# Substitutions in a minibinder against a MerR family regulator

Our target is a MerR family transcriptional regulator from Actinomycetes.

Target sequence: MRIGELATRTGVPARMLRYYEEQGLITPRRLANGYREYDERLVLRVRKIRGLLDSGIPTRIIGDMLPCLDGTQATIVADPDPELRALLVEQREKMTERISFLEQNRDALTRYIEAMDAAQGHR

Starting binder: MSDSEIFKLLLRIGRKYAEEAKRTGRKLSREEVLRLAEEILREKGIEEEVVEEFAIMAYGNYIVYLAR

Computed backbone of the complex, before any changes:
Amino acid sequence: MRIGELATRTGVPARMLRYYEEQGLITPRRLANGYREYDERLVLRVRKIRGLLDSGIPTRIIGDMLPCLDGTQATIVADPDPELRALLVEQREKMTERISFLEQNRDALTRYIEAMDAAQGHR
Amino acid sequence: MSDSEIFKLLLRIGRKYAEEAKRTGRKLSREEVLRLAEEILREKGIEEEVVEEFAIMAYGNYIVYLAR
Repeated sequence: MRIGELATRTGVPARMLRYYEEQGLITPRRLANGYREYDERLVLRVRKIRGLLDSGIPTRIIGDMLPCLDGTQATIVADPDPELRALLVEQREKMTERISFLEQNRDALTRYIEAMDAAQGHR
Repeated sequence: MSDSEIFKLLLRIGRKYAEEAKRTGRKLSREEVLRLAEEILREKGIEEEVVEEFAIMAYGNYIVYLAR
């Protein structure tokens, strides 16, 4: 796909996708005419990158985490930083809290939809 | 402004507000950091389309500098 379609499908401006590329977070294929072609898998990767940024994870850390995003291989950490670890743990716990809240709202919405269905007399 | 210059600017924004928060003992909220970063980014001529996206990155730098 072209950069415009990737931007539309991810909600990330094309200028920003070029910045992600400059930071090494995404790598498009180069066509013979010099145009960039973006693989379908980049839609999910861009969404994951944007979610991590939104949670306060800086681009350098996201770059180090790229193998973890694919679920294929753990990143090798040569010199672990305890203060950075504590920050990442804190951000993980905040993510867990947000997931719990979303689950509760999803469940409440489900119960309301079921009540609407019952009122409509679906048989 | 080049992407290298933007990268450095985002680091300076994060550091500036993290150092102020340490000095004053008052942490800024995410929304406060975003608003302040957006003002700086607009002043530097960053395109309106991407101001918020870059401000989010400056917030990440703020969080890291707070931990240091």

Every structure we discuss is a model, and every effect on binding is predicted rather than measured.

## 1. V50D/A67F

We begin with the binder's V50, a loop residue resting against target P13, R15 and M16, and its A67, which grazes target E83 and L87 from helix 3. V50D/A67F ranks far worse, so the starting design remains our reference, the best so far. No reliable complex emerges. Charging a packed position or adding a bulky ring could each be responsible.

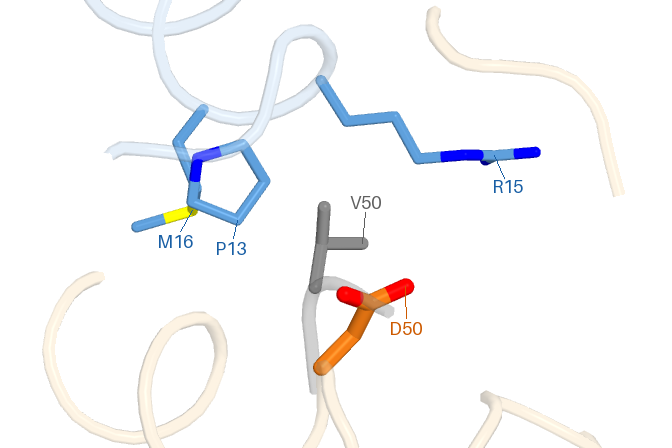
V50D beside target P13, R15 and M16, with the old side chain gray, the new one orange and target residues blue. Throughout, dashed lines are the polar contacts of just the one model drawn; the description keeps to bonds found in a majority of the models.

## 2. E49Q

E49Q neutralizes a binder loop residue that lies against target P13. The calculation strongly disfavors it, and we keep the reference. The mutant cannot be placed with confidence, which the original proline contact does not explain.

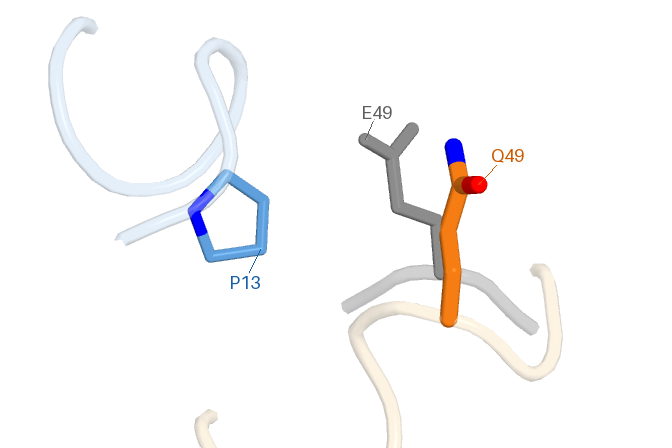
E49Q beside target P13.

## 3. E53D

On helix 3, binder E53 touches target P13, M16 and R50, forming a salt bridge with the arginine. E53D is predicted to bind more tightly and becomes the reference. Aspartate keeps the bridge and the M16 contact, so a shorter acid apparently suffices, perhaps with less flexibility to lose.

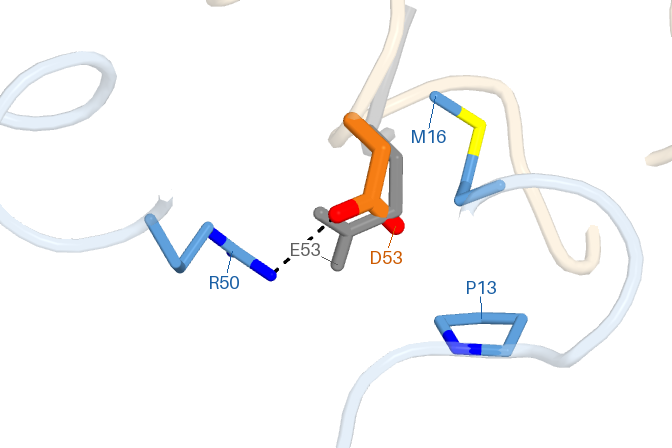
E53D among target P13, M16 and R50.

## 4. E49F/A67L

E49F/A67L puts larger hydrophobic groups at two binder positions: E49, against target P13, and A67, now against target E83, L84 and L87. It badly underperforms in silico and is dropped. With no dependable bound structure, we cannot say which substitution does the damage.

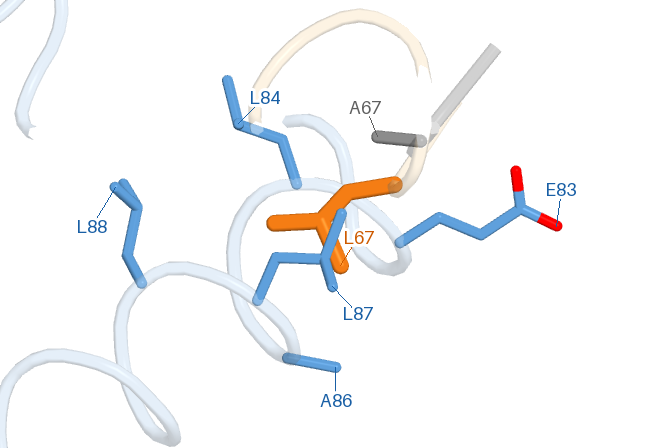
A67L laid onto the reference pose, near target E83, L84 and L87.

## 5. M57E/I63S

Now consider M57E/I63S, which makes helix 3 more polar. Binder M57 nestles among target M16, Y19, Y20, L53 and T59, while binder I63 meets target L87.

The calculation favors this mutant, and both substitutions carry forward. E57 lies against target P58 and T59, hydrogen bonding to the threonine's side chain and backbone, and S63 still meets L87. Elsewhere, binder F7 gains contact with target Y19 and binder R68 pairs with target D81, while binder A67 leaves target L84. The new polar bonds may outweigh the lost packing, though neither substitution is tested alone.

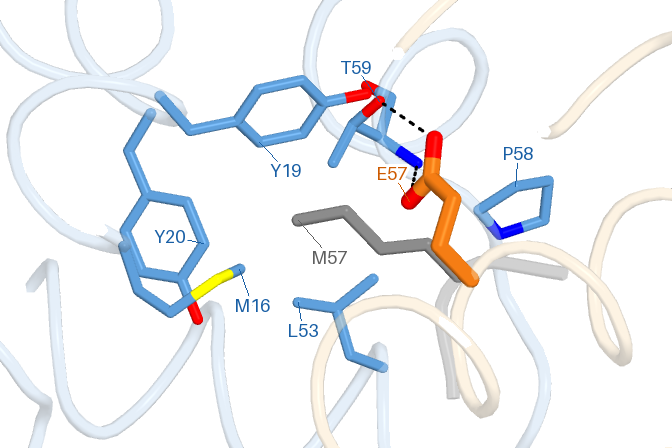
M57E among target M16, Y19, Y20, L53, P58 and T59.

## 6. F54I

F54I removes a helix 3 ring that sits against target M16 and Y19. Predicted binding is much weaker, so F54 stays. Isoleucine reaches only M16, and binder F7 loses Y19 too. The ring probably helps organize the packing around that tyrosine.

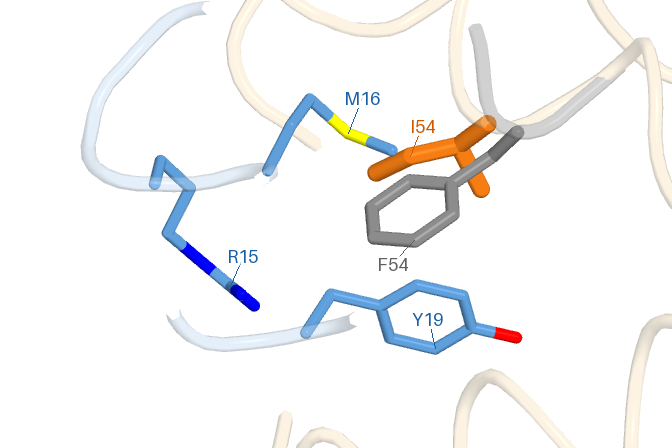
F54I near target R15, M16 and Y19.

## 7. D3N/K27E

In helix 1, binder D3 forms a salt bridge with target R15 and touches target Y19 and the like-charged E22. Binder K27, in a loop, has no lasting target contact. D3N/K27E ranks about level with the reference and is not kept. N3 hydrogen bonds to both R15 and E22, while position 27 remains unengaged. Relief of repulsion may offset the lost bridge, but K27E could also matter.

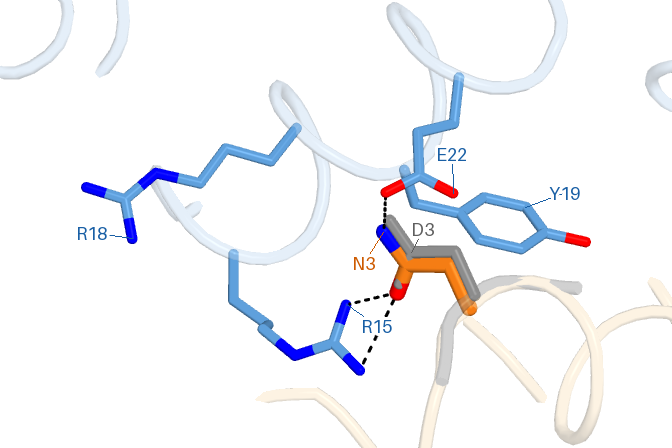
D3N near target R15, R18, Y19 and E22.

## 8. I56A

I56A trims a helix 3 side chain that leans on target L53. The mutant is superior by the score and becomes our reference. Alanine still touches L53, and binder E57 now reaches it too, although binder V50 loses target M16. Less bulk may let the helix settle more comfortably.

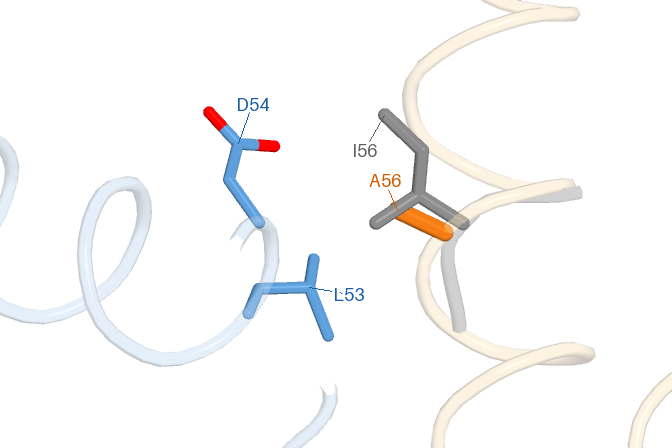
I56A beside target L53 and D54.

## 9. E47W/N61S

The binder's loop residue E47 forms a salt bridge with target R15, and its N61, on helix 3, brushes target P58. E47W/N61S ranks worse, and the reference stands. Tryptophan finds no stable partner, while serine still brushes P58. Binder E49 and E57 also slip off target P13 and P58, respectively. The missing bridge is a plausible cause, though not an isolated one.

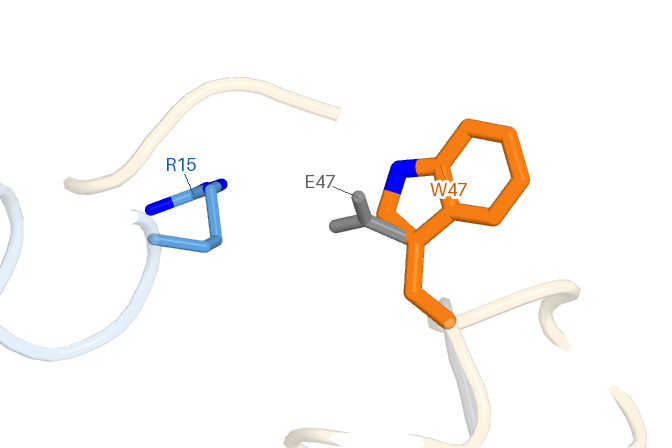
E47W beside target R15.

## 10. L10I

L10I moves a branch point in a helix 1 residue that only skims target Y19. It is far inferior by the score, so we retain leucine. Isoleucine skims Y19 too, but binder E57 gains packing on that tyrosine and loses its bond to the target's T59 backbone. Binder R68 also approaches the like-charged target R60. We may be seeing the indirect effects of altered packing inside the binder.

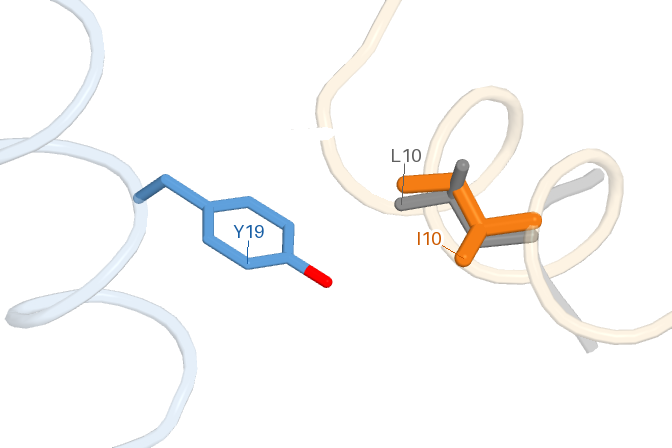
L10I beside target Y19.

## 11. D3N/I6V

D3N returns, this time with I6V. In the reference, binder D3 contacts target R15, Y19 and E22, and its helix 1 neighbor I6 lightly touches R15 and Y19.

This pair outperforms in silico and is carried forward. N3 hydrogen bonds to E22 and to both the side chain and backbone of R15, while V6 just grazes R15. Binder F7, E47 and E57 gain packing on target R60, R15 and Y19, respectively. The smaller valine may help asparagine seat itself, but we never see either substitution alone.

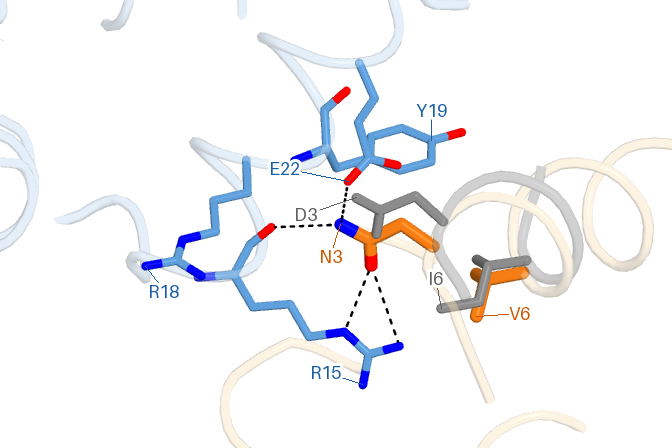
D3N/I6V near target R15, R18, Y19 and E22.

## 12. E47D/Y59Q

E47D/Y59Q shortens the binder acid paired with target R15 and replaces a helix 3 ring lying on target G56. The mutant ranks far worse and is set aside. Its placement is too uncertain to interpret. Aspartate might fall short of the arginine, or glutamine might cover the glycine poorly.

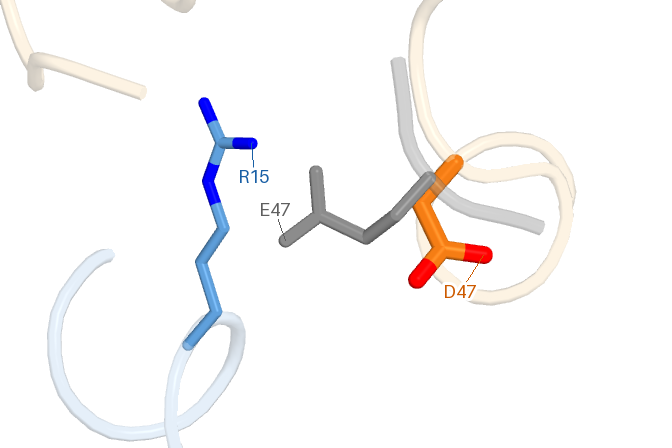
E47D laid onto the reference pose, beside target R15.

## 13. E49M

Back in the binder's loop, E49M replaces the acid next to target P13. The ranking is essentially unchanged, and E49 stays. Methionine preserves the proline contact, so charge seems dispensable here, at least in this reference. The earlier E49Q result remains unexplained.

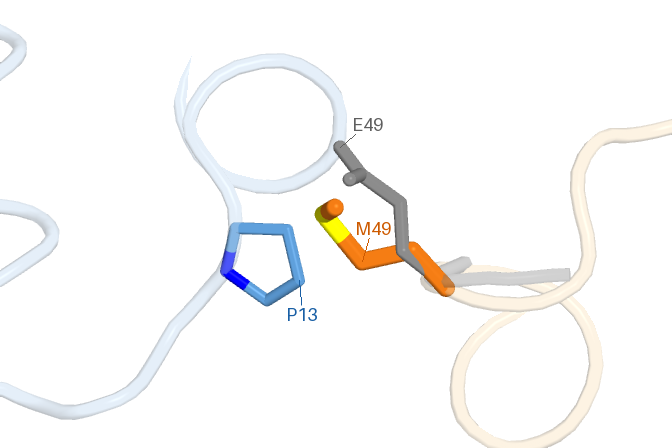
E49M beside target P13.

## 14. E47L/R68D

Binder E47 pairs with target R15, and the binder's terminal R68 with target D81. E47L/R68D is predicted to bind much more weakly, and we discard it. Both salt bridges vanish. L47 has no consistent contact, and D68 sits near the like-charged D81, although its backbone bonds to target E83. Binder N3 and E57 lose their bonds to the target backbone, and binder F7 leaves target R60. Lost charge pairing at either site could explain the decline.

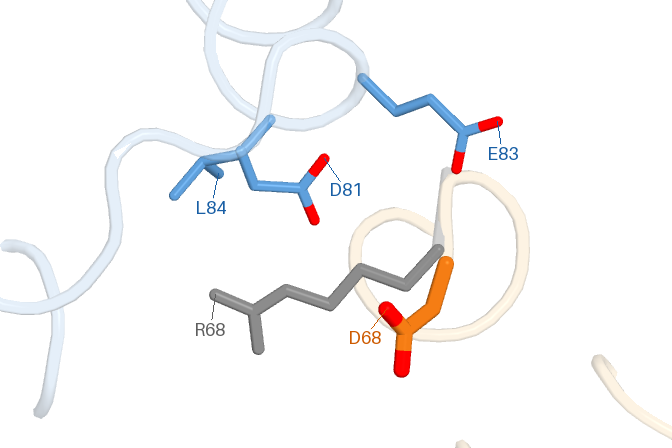
R68D near target D81, E83 and L84.

## 15. F7M

From helix 1, binder F7 contacts target Y19, Q23 and R60. F7M performs about equally in silico, leaving the reference in place. Methionine keeps only Y19, suggesting that the other contacts add little.

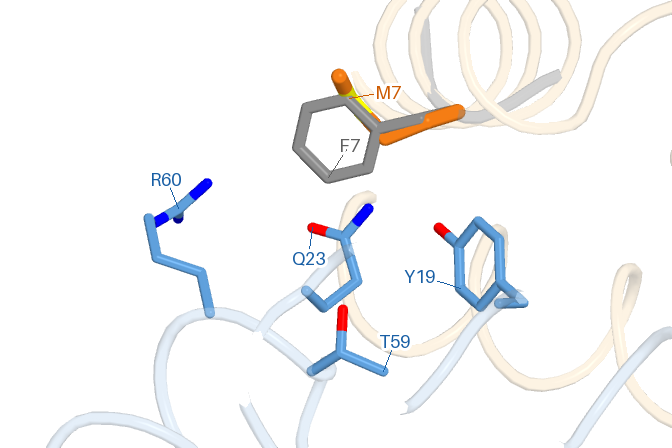
F7M among target Y19, Q23, T59 and R60.

## 16. E57D

E57D shortens the binder acid that hydrogen bonds to target Y19 and T59 and also touches target L53 and P58. The calculation shows no real preference, so E57 remains. Aspartate retains the hydrogen bonds but gives up packing on Y19 and P58. At target R60, binder L11 replaces F7 as a contact, and binder R68 brings a like charge near. The hydrogen bonds appear to matter more than side-chain length.

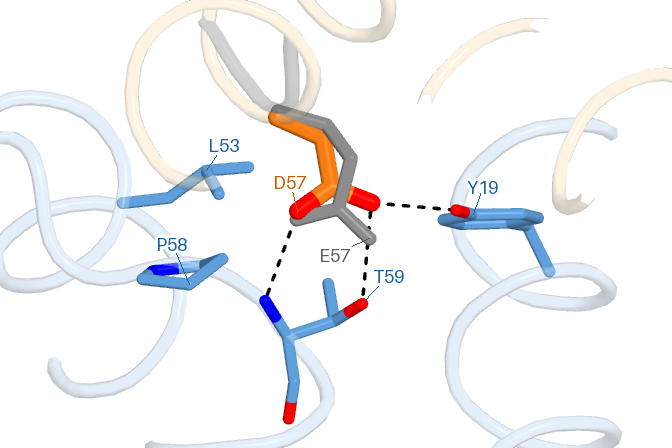
E57D among target Y19, L53, P58 and T59.

## 17. F7N

F7N puts a small amide in place of the binder ring touching target Y19, Q23 and R60. It ranks about the same, and the reference holds. Asparagine both touches and hydrogen bonds to Y19, which may compensate for the missing ring.

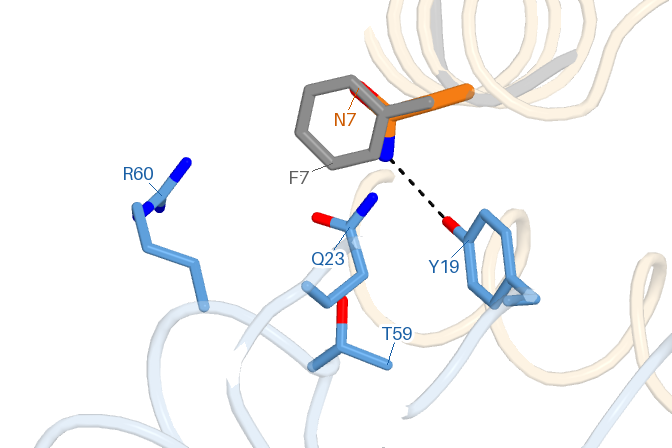
F7N among target Y19, Q23, T59 and R60.

## What this target wants

The best design overall is mutant 11, which carries D3N/I6V/E53D/I56A/M57E/I63S. It ranks far better than the start, and its interface is modeled with confidence.

Final binder: MSNSEVFKLLLRIGRKYAEEAKRTGRKLSREEVLRLAEEILREKGIEEEVVEDFAAEAYGNYSVYLAR

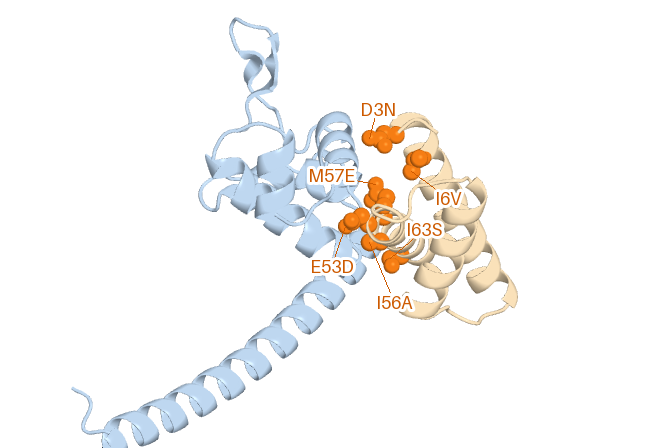
The final complex, with the target pale blue, the binder pale orange and side chains that differ from the start as orange spheres.

So what do the predictions favor? Along binder helix 3, they favor a short acid at 53 facing target R50, an aromatic ring at 54 against target M16 and Y19, and a small residue at 56 beside target L53. At 57, either acid can hydrogen bond to target Y19 and T59. Serine at 63 is favored alongside E57, as is asparagine at 3, linking target R15 and E22, alongside valine at 6. Binder position 7 accepts varied side chains, all touching target Y19.

The predictions also support keeping binder E47 and R68 for their salt bridges, along with V50, Y59 and a small residue at 67, although that evidence comes from paired substitutions. They argue against isoleucine at 10 or 54 and glutamine at 49, however mild those changes may look.